# A nanobody against the exonuclease domain of DNA polymerase I

Our starting design is a 119-residue nanobody that lies across several helices and loops of the 5'-3' exonuclease domain of Treponema pallidum DNA polymerase I. All structures and binding outcomes here are computed predictions, with nothing measured in an assay.

The target sequence: VMPTQLLDLFSLMGDSSDNVPGVRGIGPKTAAHLLHCFGTLDGIYRHTYSLKEALRTKIVCGKKDAFFSRSLIELRDDVPCVFSLEDS

The starting nanobody, numbered sequentially rather than by an antibody scheme: QLQLVESGGGLVQAGGSLRLSCTASGRTARMGWFRQGPGKEREFVALIFVSNGFTYYADSVKGRFTISRDNAKNTLYLQMNSLKSEDTAVYYCAAKAAGSKILAIFDYWGKGTRVTVSS

The binder's Phe34, Phe44, Leu47, Phe49 and Ile105 cover a hydrophobic patch around the target's Leu6 and Phe10. Its Phe54 rests on target Pro28, Lys29 and Ala32, while its Tyr56 and Tyr57 hydrogen-bond to target Gln5. Salt bridges join binder Arg30 to target Asp15, and binder Lys96 to target Asp18. Each trial alters the best design so far, which we call the template.

## The hydrophobic patch and the CDR3 loop

Is the Leu47Asn + Ile102Arg variant predicted to bind more strongly than the template? No, far more weakly. Leu47, on the strand leading into the CDR2 loop, sits against target Leu6 and Phe10, while Ile102 in CDR3 only grazes target Asp18. The variant cannot be placed reliably. A polar amide probably suits that greasy patch poorly, but either substitution could be responsible, and neither is kept.

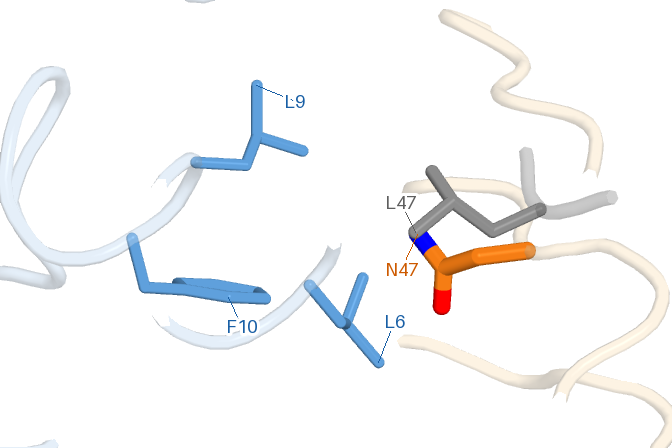
Leu47Asn, with the old side chain in gray, the new in orange, and target Leu6, Leu9 and Phe10 in blue. Here and below, any dashes link polar atoms that lie close in one sampled model; the text goes by what most predictions agree on, which may be fewer bonds.

After Ala104Asn, how well is the nanobody expected to bind? Probably about as well as before. This CDR3 alanine brushes target Asp18 and Asp77, whereas the longer asparagine hydrogen-bonds to the backbone of target Cys81. Contacts appear elsewhere too, yet they bring no clear benefit, so the template stands.

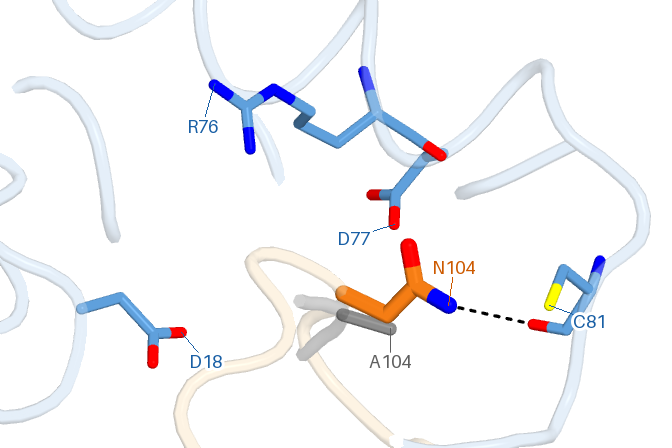
Ala104Asn beside target Asp18, Arg76, Asp77 and Cys81.

Does Leu103Pro weaken predicted binding? No, it strengthens it slightly. Leucine at this CDR3 position touches target Asp18 and Arg76, and proline keeps only Arg76. The contacts do not explain the gain, though proline's ring may steady the loop. Pro103 enters the template.

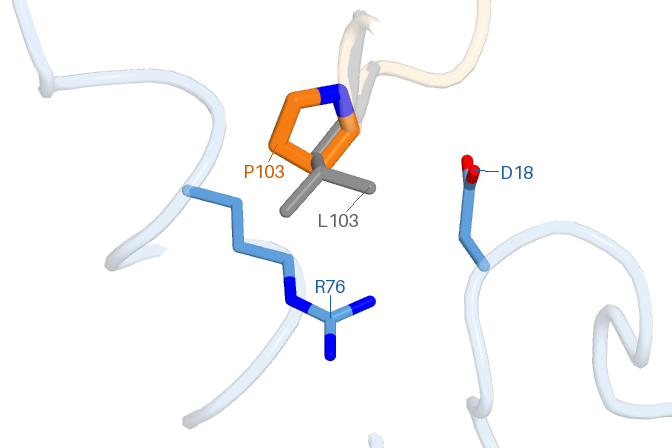
Leu103Pro with target Asp18 and Arg76.

What should we expect of Pro103Glu + Phe106Trp? Binding is predicted to be impaired. Glutamate keeps proline's contact with target Arg76, adding a salt bridge to it and a hydrogen bond to target Asn19. Further along CDR3, tryptophan presses on target Leu6, which phenylalanine scarcely reaches. However, binder Ile105 loses target Ile73. The larger ring may displace the loop, or stripping water from glutamate may cost more than its bonds repay. Both are dropped.

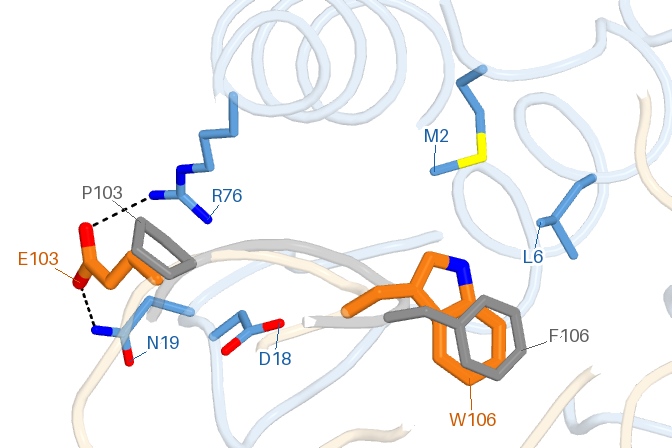
Pro103Glu + Phe106Trp among target Met2, Leu6, Asp18, Asn19 and Arg76.

Is the Ala104Gly variant a stronger binder than the template? Yes, it is predicted to be stronger. Alanine's glancing contacts with target Asp18 and Asp77 give way to a hydrogen bond from the binder's backbone to Asp18. Having no side chain, glycine plausibly lets the loop turn closer to that carboxylate. Gly104 is carried forward.

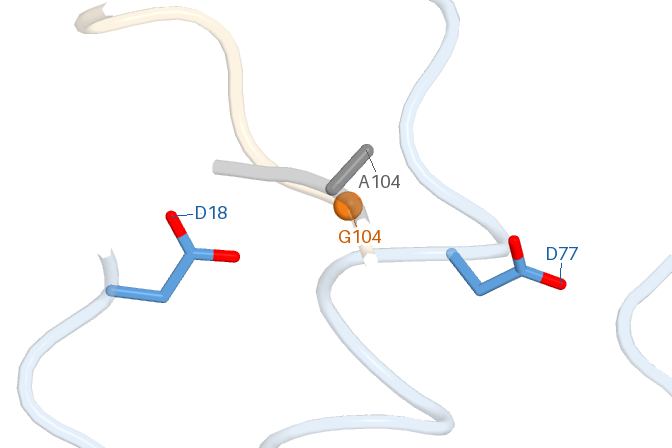
Ala104Gly next to target Asp18 and Asp77.

With Ile102Met + Phe106Met in CDR3, how well should the design bind? Probably less well, by the prediction. Residue 102 trades target Cys81 for Phe83, and residue 106 gives up its faint touch on target Leu6. Binder Phe34 also loses target Met2 and Pro3. Flexible methionines may support the loop less firmly, though we cannot separate their effects. The template is unchanged.

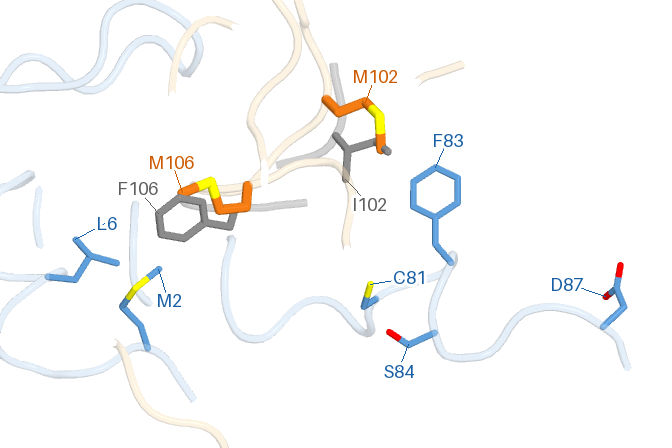
Ile102Met + Phe106Met with target Met2, Leu6, Cys81, Phe83, Ser84 and Asp87.

## CDR2 and CDR3 around the patch

Does Phe49Leu + Asp107Ala weaken binding? No, it is predicted to strengthen it. In CDR2, Phe49 lies against target Phe10 and Met13, whereas the smaller leucine only skims Met13 and Pro28. Residue 107, at the base of CDR3, has no lasting target contact in either form. Thinner contacts do not account for the gain, and neither substitution can claim it alone. Both join the template.

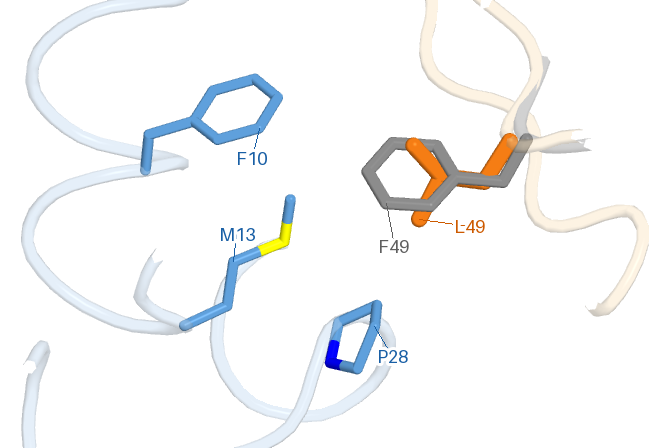
Phe49Leu near target Phe10, Met13 and Pro28.

What outcome do we expect from Pro103Leu, which restores the original residue? Predicted binding is comparable to the template's. Leucine regains target Asp18 while keeping Arg76, and its loop neighbors pick up contacts near the target's C-terminus. Proline's earlier edge thus seems small or dependent on its surroundings. Pro103 stays.

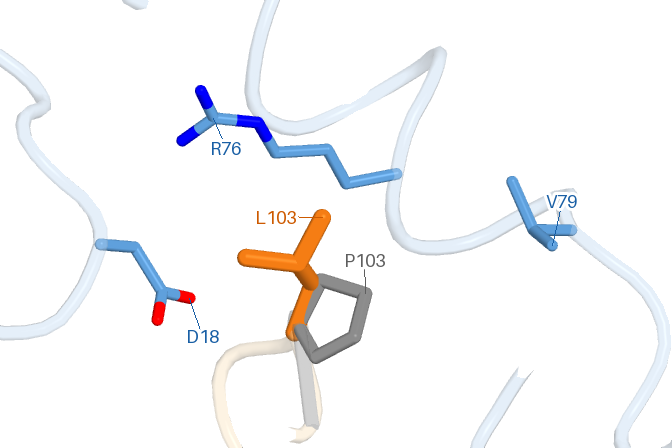
Pro103Leu with target Asp18, Arg76 and Val79.

Does Leu47Tyr + Phe54Gly make a stronger binder? No, it is predicted to make a far weaker one. In the template, Leu47 touches target Phe10, and Phe54 in CDR2 covers target Pro28, Lys29 and Ala32. The variant has no trustworthy placement from which to read contacts. Tyrosine may crowd the patch, and glycine removes a broad packing surface, but their shares of the loss are unknown. We keep neither.

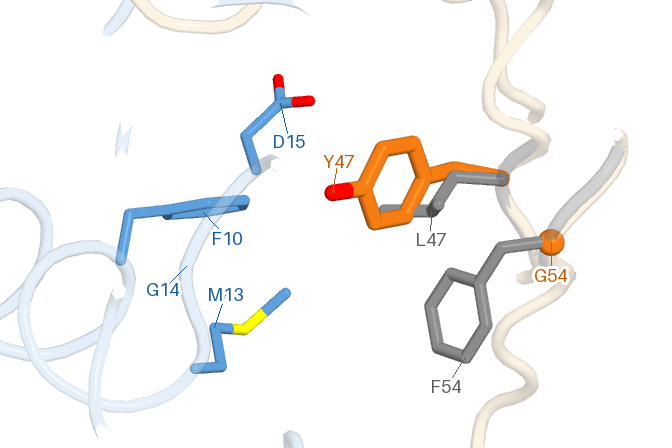
Leu47Tyr + Phe54Gly, with the old binder laid onto the new pose, near target Phe10, Met13, Gly14 and Asp15.

After Gly104Ala, how does modelled binding fare? Probably less well than before. The backbone hydrogen bond to target Asp18 disappears, leaving light contact with Asp18 and Asp77. Binder Leu47 also loses target Phe10, and binder Ile105 loses target Leu6. One methyl group appears enough to shift the wider interface, and the template retains glycine.

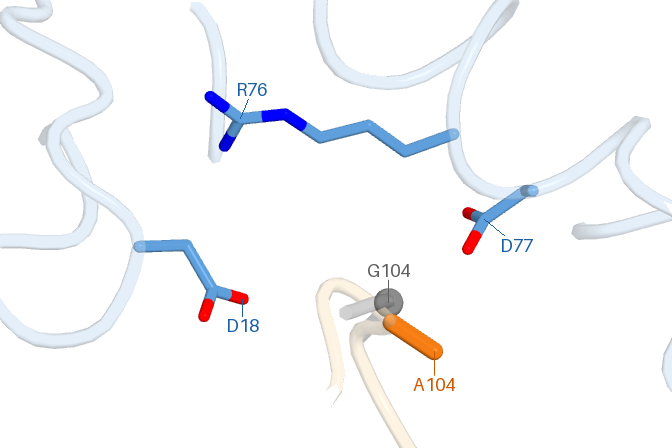
Gly104Ala beside target Asp18, Arg76 and Asp77.

## Side chains along the binding loops

Does Lys101Arg weaken binding? No, predicted binding looks unaffected. Neither side chain at this CDR3 position holds on to the target, and both are positively charged, so the interface presumably sees little difference. Lys101 remains.

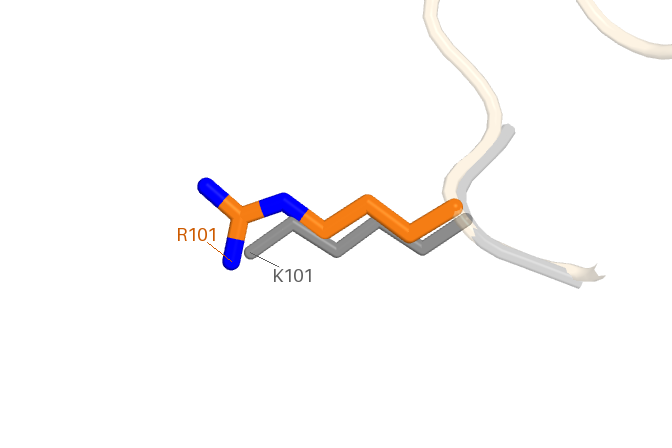
Lys101Arg, with no target residue close enough to draw.

What is the expected effect of Phe54Glu? Binding is likely to be severely impaired. The ring's contacts with target Pro28, Lys29 and Ala32 shrink to Lys29 alone, now with a salt bridge. Binder Tyr56 also loses its hydrogen bond to target Gln5, and binder Leu47 leaves target Phe10. A charge pair seems a poor replacement for an aromatic ring on this largely nonpolar surface. The template keeps Phe54.

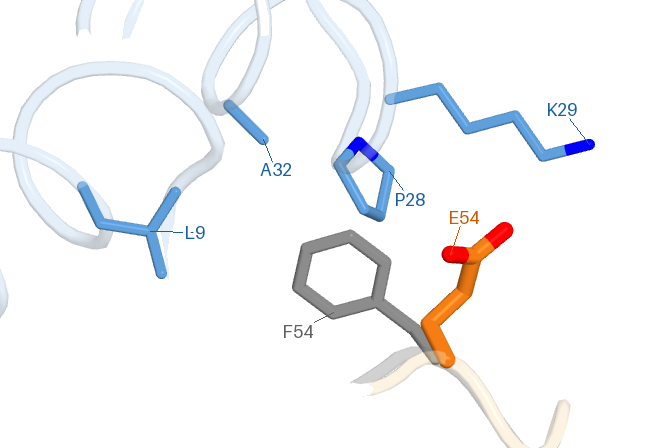
Phe54Glu with target Leu9, Pro28, Lys29 and Ala32.

Is the Gly53Ser + Ala98Val variant stronger than the template? No, its computed binding is about equivalent. Neither position 53 in CDR2 nor position 98 in CDR3 engages the target steadily, before or after, which may be why the added bulk is tolerated. Contacts shift elsewhere without net benefit, and neither substitution is adopted.

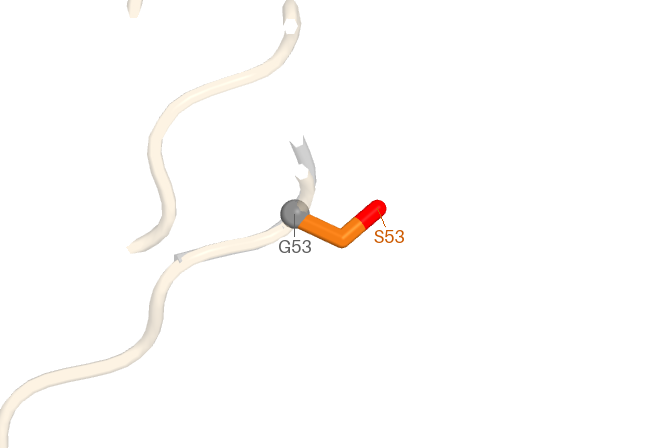
Gly53Ser, with no target residue near enough to show.

After Gly104Arg, how well is the nanobody predicted to bind? Probably less well than before. Arginine might seem a natural partner for the nearby target aspartates, but it lies against target Pro80 and Phe83, and the backbone hydrogen bond to target Asp18 is gone. As with alanine, a side chain seems to obstruct the backbone's approach. Gly104 stays.

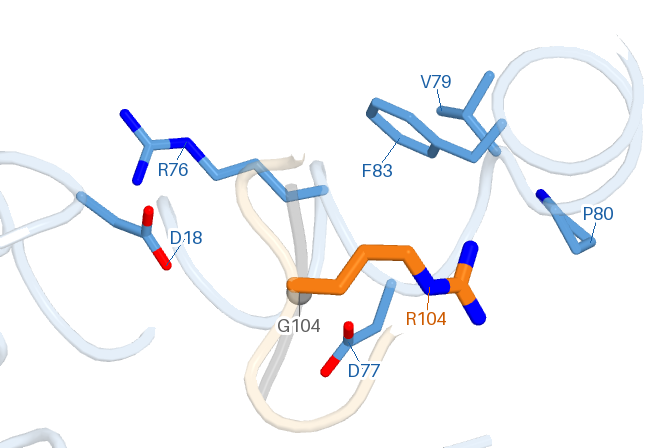
Gly104Arg among target Asp18, Arg76, Asp77, Val79, Pro80 and Phe83.

## The whole interface

The best design carries Phe49Leu + Leu103Pro + Ala104Gly + Asp107Ala. It is predicted to bind far better than the start, with moderate confidence in the modelled interface.

Its sequence: QLQLVESGGGLVQAGGSLRLSCTASGRTARMGWFRQGPGKEREFVALILVSNGFTYYADSVKGRFTISRDNAKNTLYLQMNSLKSEDTAVYYCAAKAAGSKIPGIFAYWGKGTRVTVSS

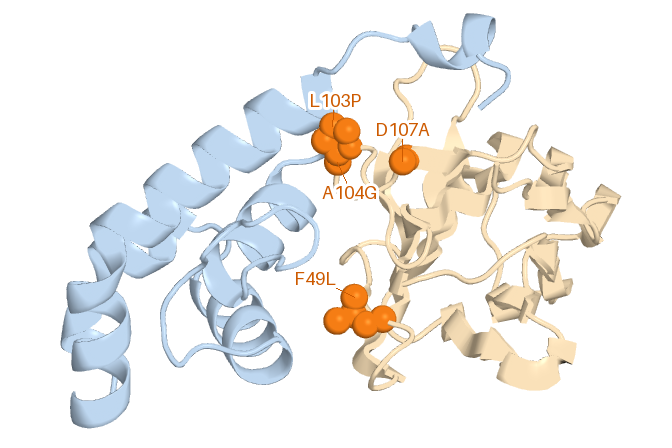
The final complex, with the target in pale blue, the binder in pale orange, and side chains that differ from the start as orange spheres.

So what does this target want? The predictions favor hydrophobic cover for its Met2, Leu6 and Phe10, supplied by binder Phe34, Phe44, Leu47 and Ile105, and a broad nonpolar side chain like Phe54 over its Pro28, Lys29 and Ala32. Binder Arg30 and Lys96 pair with the target's aspartates, and binder Tyr56 and Tyr57 bond to its Gln5, although no trial tests these polar anchors.

In CDR3, the predictions favor glycine at 104, whose backbone reaches target Asp18, and accept proline or leucine at 103. Binder Leu49 and Ala107 are supported only as a pair. The changes to avoid are glutamate at 54 and a side chain at 104 and, on the less certain evidence of paired substitutions, polar residues at 47 and replacements for Ile102 or Phe106. A new salt bridge or hydrogen bond deserves little trust when existing packing is lost along with it.